# Nanobody changes against a ribonuclease P protein

The target is the protein component of ribonuclease P, the tRNA-processing enzyme, from Spirochaetaceae.

Target sequence: MKENLTKNERLGKKSDLNRIFANGNTSKCYGAKILFLKSSLTYSRFAITIVRKFGNAVERNYTKRIFREFFRKQKFSIKESYDIVFVVYPGDFSYQNRLEQFNLLIKRANLVKSH

Starting nanobody: QVQLQESGGGLVQAGGSLRLSCAASGTLDSIYIAGWYRQAPGKEREFVATIISADLILYADSVKGRFTISRDNAKNTVYLQMNSLKPEDTAVYYCAVDDPDIPESTAIFDYWGQGTQVTVSS

Predicted complex (target, then binder):
């Protein structure tokens, strides 16, 4: 199985993001929030946004990169046909803290596949 | 405990403008995600605008190009500039913000204002 994110698996269009924020479901934990909505595609799409600038650009890009990595590595265990947005808050969070945020939110959103 | 107070609503003729303000007070250090919603009589509350980050600001199609959401974190205040108002924009307008310190919620926003009436006459 490939763990790569294809270009099609990235959310970028404002119309798609608009629909998710207007109609989507949400869950949150300390430091992050997930928005998600069932779509008509046969695969899930992913986006990450950082609520406001924190740290320098290297730190912000690193945070976006690790959340994309978390999704990439787990995408075959995550339900298909969802548009998923992670909203990340600033804070002094380690790599492990961010992984725990990701996993908790996917579980709370009921996005883990059965099996 | 966070309190949101809207202001700037009122009666305006079609084609006119209003600026709504939403001041956050209490334990909220900064506004992160904020939004505006509206509810006309007999209708469900509907999305108007959301500011998530400097790079992600979203508008309902019905207001795009006419309304602008902004925030001033020094004043802990969210604004909605409404131009080219139409009778169809008549509604109670609610601001909403999230609170990153709430550990679990299924709601997009954690605090809501009491609303301010906007009435657009033809």
């Amino acid at each position: 199985m490939k763990e790569n994110l294809t270009k099609n698996e990235r959310l970028g269009k404002k119309s798609d993001l608009n629909r998710i924020f207007a109609n989507g479901n949400t869950s949150k934990c300390y430091g992050a929030k997930i928005l998600f909505l069932k779509s008509s595609l046969t695969y899930s799409r992913f986006a990450i946004t950082i609520v406001r600038k924190f740290g320098n650009a290297v730190e912000r890009n690193y945070t976006k990169r690790i959340f994309r990595e978390f999704f990439r590595k787990q995408k075959f265990s995550i339900k298909e046909s969802y548009d998923i947005v992670f909203v990340v808050y600033p804070g002094d969070f380690s790599y492990q803290n961010r992984l725990e945020q990701f996993n908790l939110l996917i579980k709370r959103a009921n996005l883990v596949k059965s099996h | 405990q966070v309190q949101l107070q809207e202001s700037g609503g009122g009666l305006v003729q079609a084609g006119g403008s209003l600026r709504l303000s939403c001041a956050a007070s209490g334990t909220l250090d900064s506004i992160y995600i904020a939004g505006w919603y509206r509810q006309a009589p007999g209708k469900e509350r509907e999305f108007v605008a959301t500011i998530i980050s400097a790079d992600l600001i979203l508008y309902a199609d019905s207001v795009k190009g006419r309304f602008t959401i902004s925030r001033d974190n020094a004043k802990n205040t969210v604004y909605l500039q409404m131009n080219s108002l139409k009778p169809e924009d008549t509604a109670v307008y609610y601001c909403a913000v999230d609170d990153p310190d709430i550990p679990e919620s299924t709601a997009i926003f954690d605090y809501w204002g009491q609303g301010t009436q906007v009435t657009v006459s033809s």

The site spanned a target helix bearing Leu17 and Phe21, strands bearing Lys28 and Lys33, and loops around Val51 and Tyr89. Numbering is sequential along each chain, without antibody conventions.

All structures and outcomes here were computed, and none was tested experimentally. Each mutant was made from and compared with the template, the best design up to that point.

## Mutant 1: Asp99Met + Glu104Asp + Asp110Met

In the binder's CDR3, Asp99 hydrogen-bonded through backbone to target Lys28, Asp110 formed a salt bridge with that lysine, and Glu104 paired with target Arg108. Computed binding went down, and the template stayed. Asp104 kept its salt bridge, but neither methionine engaged the target appreciably. Removing negative charge beside a lysine may have been the cost.

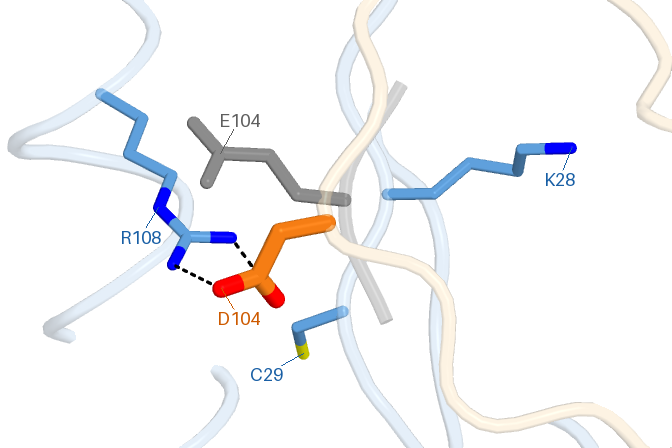
Glu104Asp near target Lys28 and Arg108, with the old side chain gray, the new one orange and target residues blue. Dashes in these pictures mark polar contacts in a single prediction; the description keeps to bonds found in a majority of the models.

## Mutant 2: Ile108Phe

Binder Ile108, in CDR3, lay against target Thr26 and made a backbone hydrogen bond to target Lys33. The mutant was a better predicted binder and became the template. The phenylalanine kept those contacts and also packed against target Phe21, Lys33 and Leu35, probably covering nonpolar surface more fully.

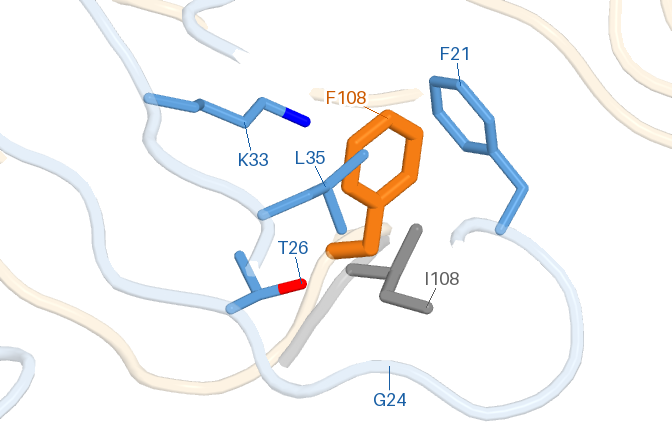
Ile108Phe with target Phe21, Thr26, Lys33 and Leu35.

## Mutant 3: Ile33Val + Leu58Asp + Asp98Glu

Binder Ile33 (CDR1) touched target Val51 and Tyr89, Leu58 (CDR2) covered target Leu17, Asn18 and Phe21, and Asp98 (CDR3) bonded to target Lys33 and Tyr89. The combination was predicted to be severely damaging and was dropped. No reliable complex emerged. A carboxylate on the greasy helix face was one suspect, and lengthening residue 98 another.

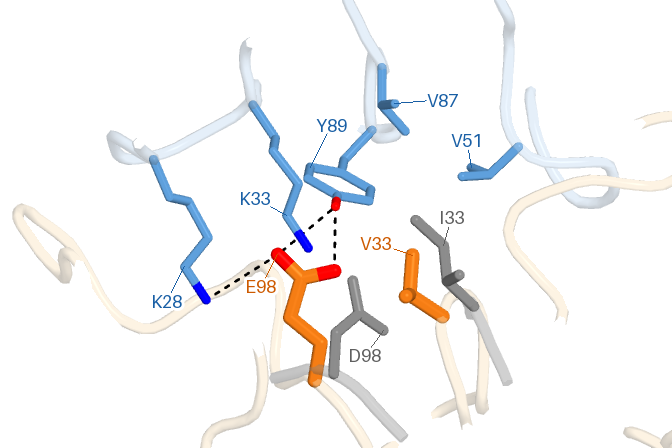
Asp98Glu and Ile33Val with target Lys33, Val51 and Tyr89.

## Mutant 4: Leu56Val

Binder Leu56, in CDR2, rested on target Thr49. The change was predicted to be tolerated, without gain, and was not kept. Valine reached the same threonine, so a shorter aliphatic side chain apparently sufficed.

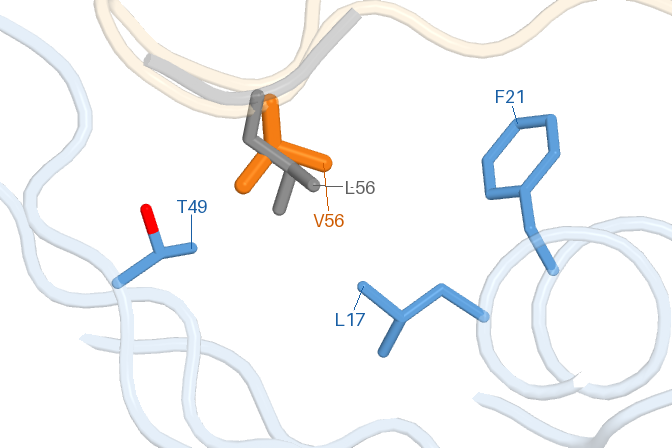
Leu56Val with target Leu17, Phe21 and Thr49.

## Mutant 5: Tyr32Ile + Leu58Tyr + Ser105Asn

Binder Tyr32 (CDR1) lay across target Val51, Arg52, Tyr89 and Pro90. Leu58 sat on the target helix, and Ser105 (CDR3) shared a main-chain hydrogen bond with target Lys28. This mutant was inferior by the score and was set aside. Ile32 retained only target Val51, Tyr58 added target Lys14, and Asn105 kept the bond. Leaving the target loops less covered may have mattered.

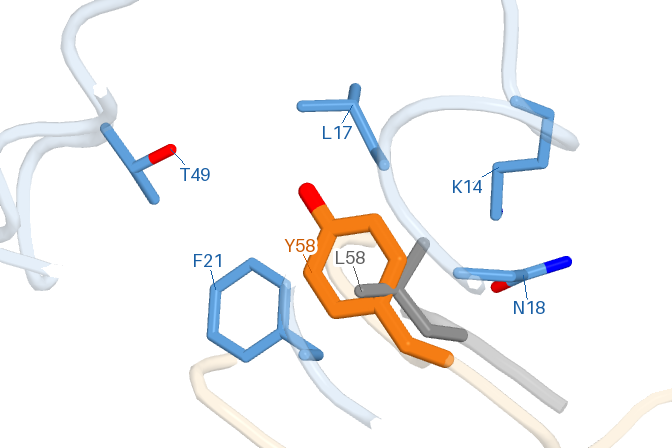
Leu58Tyr with target Lys14, Leu17, Asn18 and Phe21.

## Mutant 6: Ser30Trp + Tyr32Ala + Ala54Pro

Binder Ser30 (CDR1) hydrogen-bonded to target Arg52, Tyr32 spanned the target loops, and Ala54 (CDR2) made no lasting contact. Computed binding went up, and all three changes entered the template. Trp30 packed against target Val51, Arg52 and Lys53, Pro54 met target Arg52, and Ala32 touched only target Tyr89. The indole plausibly took over part of the tyrosine's role, although no change was tested alone.

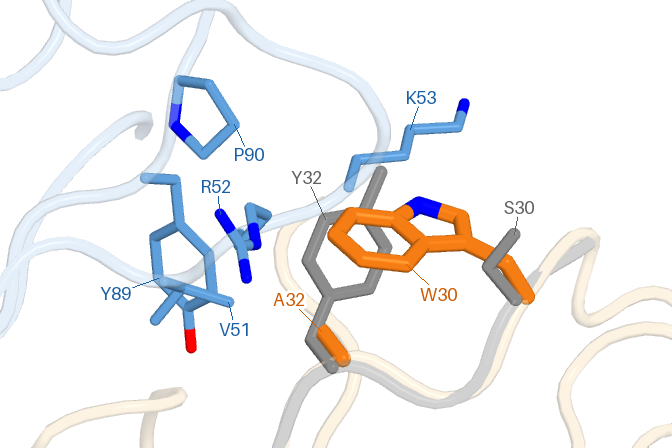
Tyr32Ala and Ser30Trp with target Val51, Arg52, Lys53 and Tyr89.

## Mutant 7: Ala107Ser

Binder Ala107, in CDR3, only grazed target Thr26 and Lys28. The score hardly moved, so the template stood. Serine merely brushed the threonine, its hydroxyl apparently finding no partner on the target.

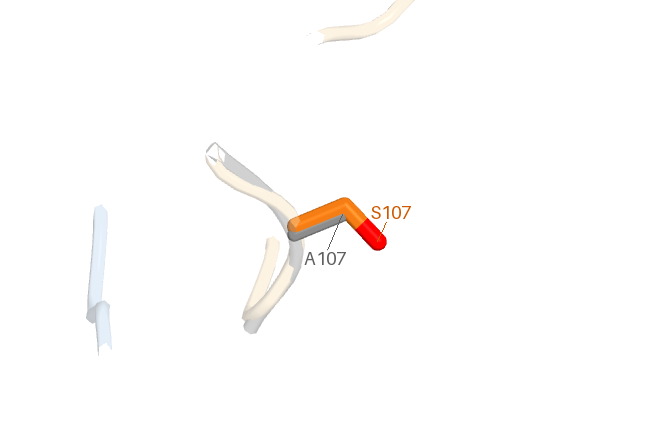
Ala107Ser, with no target residue near enough to be drawn.

## Mutant 8: Ser53Asp

Binder Ser53, in CDR2, hydrogen-bonded to target Thr49. Aspartate was expected to hurt and was not adopted. It lost that bond and lay against target Arg52 without forming a salt bridge, while binder Asp55 lost its pairing with target Lys64. Nearby positive charge seemingly did not repay the lost interactions.

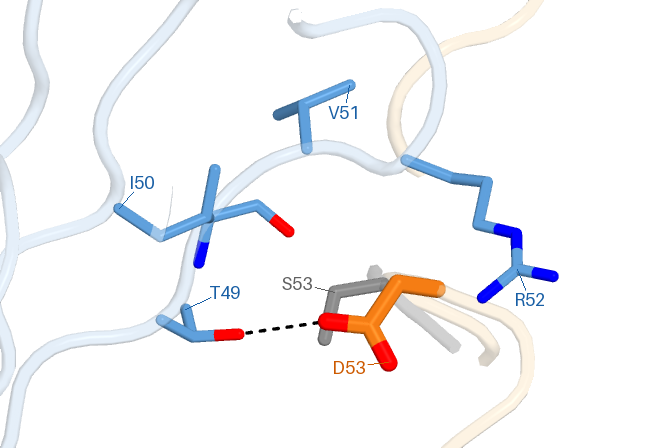
Ser53Asp with target Thr49, Val51 and Arg52.

## Mutant 9: Ala32Tyr + Ile102Val + Phe108Ile

Binder Ala32 touched target Tyr89, Ile102 (CDR3) skimmed target Lys28 and Cys29, and Phe108 filled the patch around target Phe21. The result was a far poorer predicted binder and was discarded. Tyr32 regained its old contacts, but binder Trp30 left target Val51, suggesting competition between the rings. Val102 stayed peripheral, and Ile108 no longer packed against target Thr26, Lys33 or Leu35.

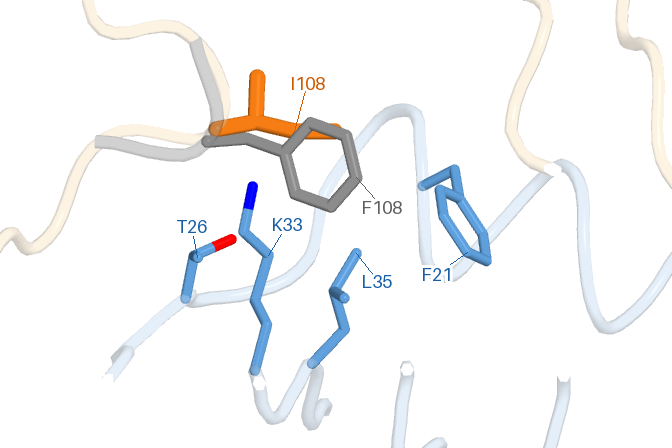
Phe108Ile with target Phe21, Thr26, Lys33 and Leu35.

## Mutant 10: Leu58Asn + Ile102Arg + Glu104Asn

Binder Leu58 covered the target helix, Ile102 was marginal, and Glu104 paired with target Arg108. Computed binding fell sharply, leaving the template in place. Asn58, Arg102 and Asn104 hydrogen-bonded to target Asn18, Lys28 and Arg108, respectively. Those bonds probably could not replace the lost salt bridge and the packing on target Leu17.

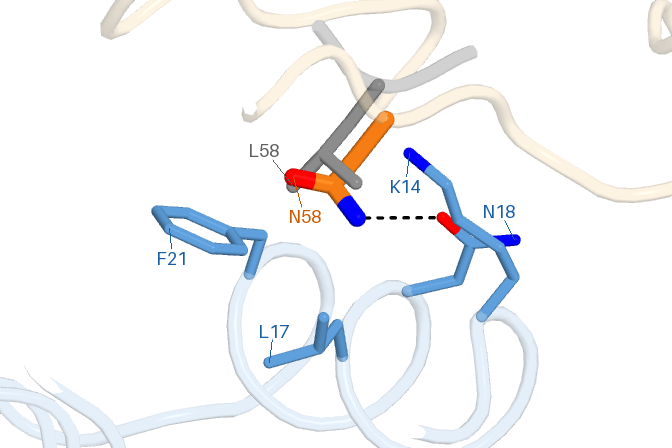
Leu58Asn with target Leu17, Asn18 and Phe21.

## Mutant 11: Ala32Trp + Ser105Gln + Thr106Gln

Binder Ala32 met target Tyr89, Ser105 bonded to the main chain of target Lys28, and Thr106 (CDR3) brushed target Thr26. This mutant was far inferior by the score and went no further. Trp32 covered the target loops, but binder Trp30 again lost target Val51. Gln105 lost the main-chain bond, and Gln106 stayed marginal. Either crowding in CDR1 or a loosened CDR3 could explain the drop.

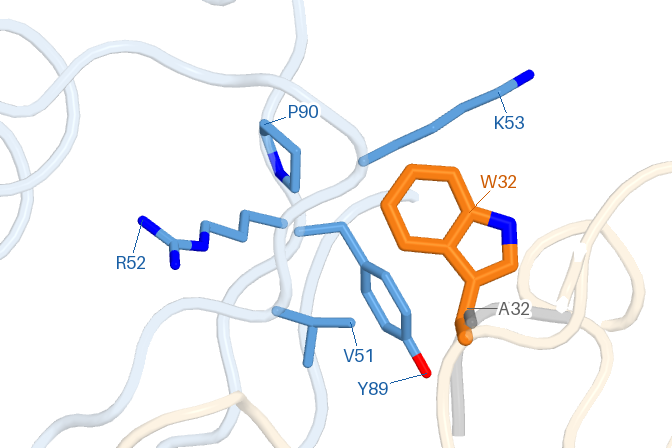
Ala32Trp with target Val51, Arg52, Tyr89 and Pro90.

## Mutant 12: Ile33Met

Binder Ile33 packed against target Val51 and Tyr89. Computed binding was essentially level, and the template was retained. The flexible methionine reached target Phe21, Lys33 and Val87 instead, apparently trading one patch for an equivalent one.

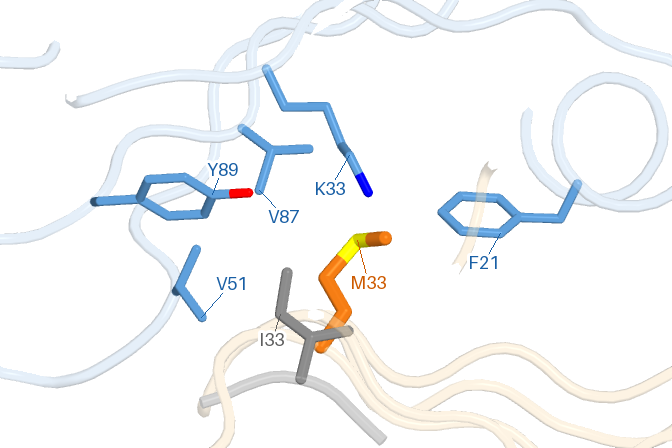
Ile33Met with target Phe21, Lys33, Val51, Val87 and Tyr89.

## Mutant 13: Ile33Met + Ile102Val + Ala107Ser

Binder Ile33 lay on target Val51 and Tyr89, while Ile102 and Ala107 sat at the fringe near target Lys28. Together the changes were predicted to be advantageous, and all were carried forward. Met33 packed against target Phe21 and Lys33, Val102 made a backbone hydrogen bond to target Lys28, and Ser107 stayed marginal. Binder framework Tyr37 also bonded to the backbone of target Phe21. Since Ile33Met and Ala107Ser were each neutral alone, the gain may have come from Val102 or from the combination.

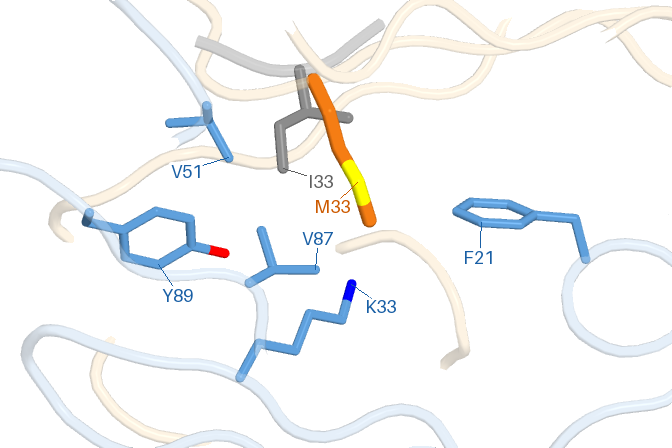
Ile33Met with target Phe21, Lys33 and Tyr89.

## Mutant 14: Ala32Tyr + Leu58Ile + Asp98Tyr

Binder Ala32 touched target Val51 and Tyr89, Leu58 contacted target Lys14, Leu17 and Phe21, and Asp98 bonded to target Lys33 and Tyr89. The set was expected to hurt badly and was rejected. The binder could not be placed with confidence. Losing the carboxylate and adding bulk near binder Trp30 were both plausible causes.

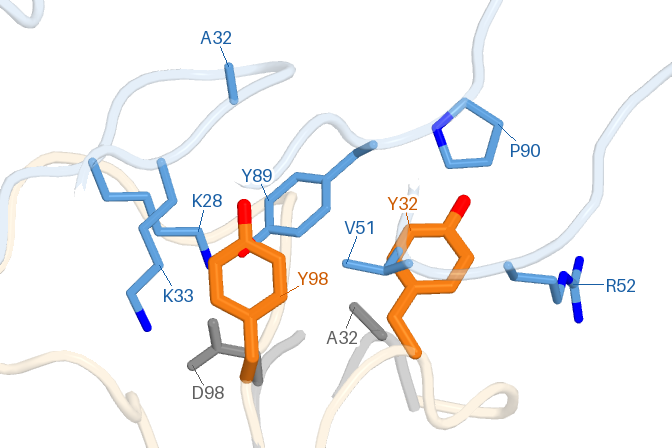
Asp98Tyr and Ala32Tyr, overlaid on the earlier design's pose, with target Lys33, Val51 and Tyr89.

## Mutant 15: Tyr59Thr + Val102Ala + Phe108Tyr

Binder Tyr59 (CDR2) and Val102 made backbone hydrogen bonds to target Asn18 and Lys28, respectively, and Phe108 packed between target Phe21 and Leu35. Computed binding went steeply down, so nothing was kept. Thr59 preserved its bond and Ala102 did not. Tyr108 bonded to the backbone of target Ile20 and Gly24, but binder Tyr37 and Phe47 lost target Phe21. Accommodating the hydroxyl may have shifted the framework.

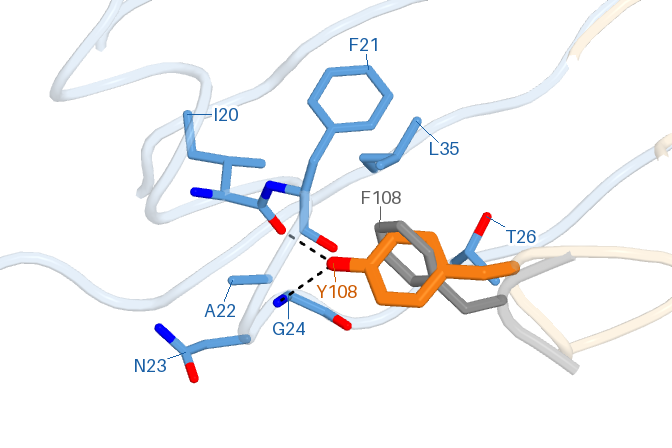
Phe108Tyr with target Ile20, Phe21, Gly24 and Leu35.

## Mutant 16: Ile52Ala + Asp98Glu + Asp110Phe

Binder Ile52 (CDR2) packed against target Phe21 and Thr49, while Asp98 and Asp110 paired with target Lys33 and Lys28, respectively. A much poorer predicted binder resulted, and the template held. No trustworthy binding mode was found, as with every replacement of Asp98, which hinted that its length mattered as well as its charge. The other changes also removed nonpolar bulk and an acid.

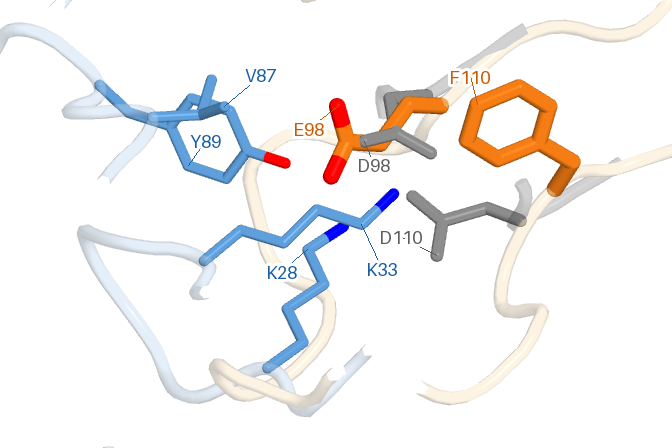
Asp98Glu and Asp110Phe, overlaid on the earlier design's pose, with target Lys28, Lys33 and Tyr89.

## Mutant 17: Ile52Val + Asp101Pro + Asp110Glu

Binder Ile52 touched target Phe21 and Thr49, Asp101 (CDR3) had no stable partner, and Asp110 paired with target Lys28. The changes were predicted to be strongly damaging and were abandoned. Val52 exchanged target Thr49 for Val87, Pro101 met target Tyr30 and Phe93, and Glu110 kept the salt bridge. Binder Trp30 and Met33 lost some packing, but the contacts did not clearly explain so large a fall.

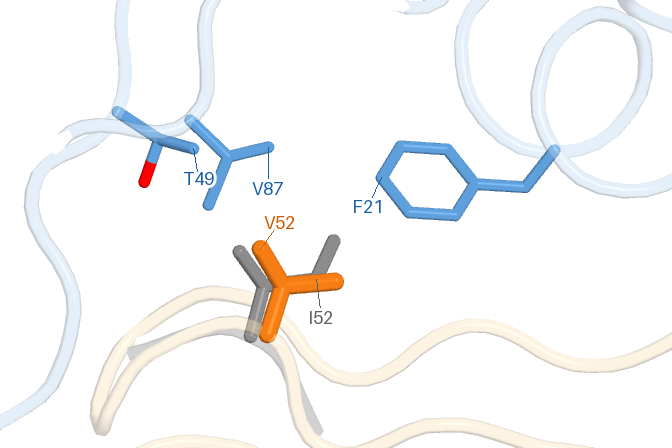
Ile52Val with target Phe21, Thr49 and Val87.

## Mutant 18: Ile52Leu + Pro103Val + Phe108Ile

Binder Ile52 rested on target Phe21 and Thr49, Pro103 (CDR3) shared a main-chain hydrogen bond with target Tyr30, and Phe108 contacted target Phe21, Gly24 through Thr26, and Leu35. The mutant was predicted to be tolerated but did not displace the template. Leu52 kept both partners, Val103 packed against target Cys29 and Tyr30, and Ile108 retained target Phe21 and Leu35. New packing may have offset the loss of the ring.

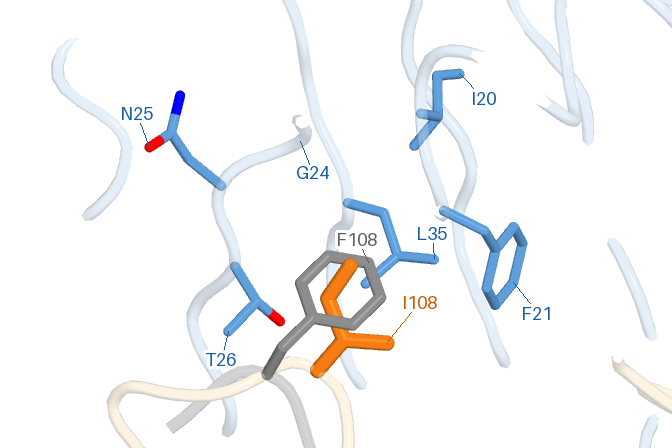
Phe108Ile with target Phe21, Gly24, Thr26 and Leu35.

## The best design

Mutant 13 was the best overall, a far better predicted binder than the start, with a confidently modelled interface. It carried Ser30Trp + Tyr32Ala + Ile33Met + Ala54Pro + Ile102Val + Ala107Ser + Ile108Phe.

Final nanobody: QVQLQESGGGLVQAGGSLRLSCAASGTLDWIAMAGWYRQAPGKEREFVATIISPDLILYADSVKGRFTISRDNAKNTVYLQMNSLKPEDTAVYYCAVDDPDVPESTSFFDYWGQGTQVTVSS

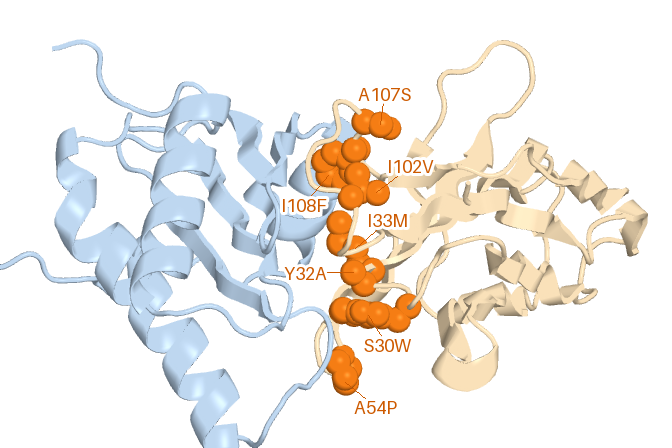
The final complex, with the target pale blue, the binder pale orange and side chains differing from the start as orange spheres.

## What this target wants from a binder

The predictions favored a nonpolar cluster around target Phe21, including binder Met33, Phe47, Ile52, Leu58 and Phe108. Phenylalanine at 108 was the only change that improved computed binding alone, although isoleucine was tolerated there in one combination. Over the target's Val51 loop, they favored tryptophan at binder position 30 with alanine at 32. The basic target residues Lys33, Lys28 and Arg108 suited the binder's acidic Asp98, Asp110 and Glu104, respectively, supported by CDR3 backbone hydrogen bonds. Binder positions 56 and 107 accepted conservative changes.

The predictions argued against aspartate at binder position 53. Less certainly, because these changes came in groups, they disfavored replacing Asp98 or Leu58, removing other CDR3 acids, shrinking residue 52, putting tyrosine at 108, and placing a large ring at 32 beside Trp30.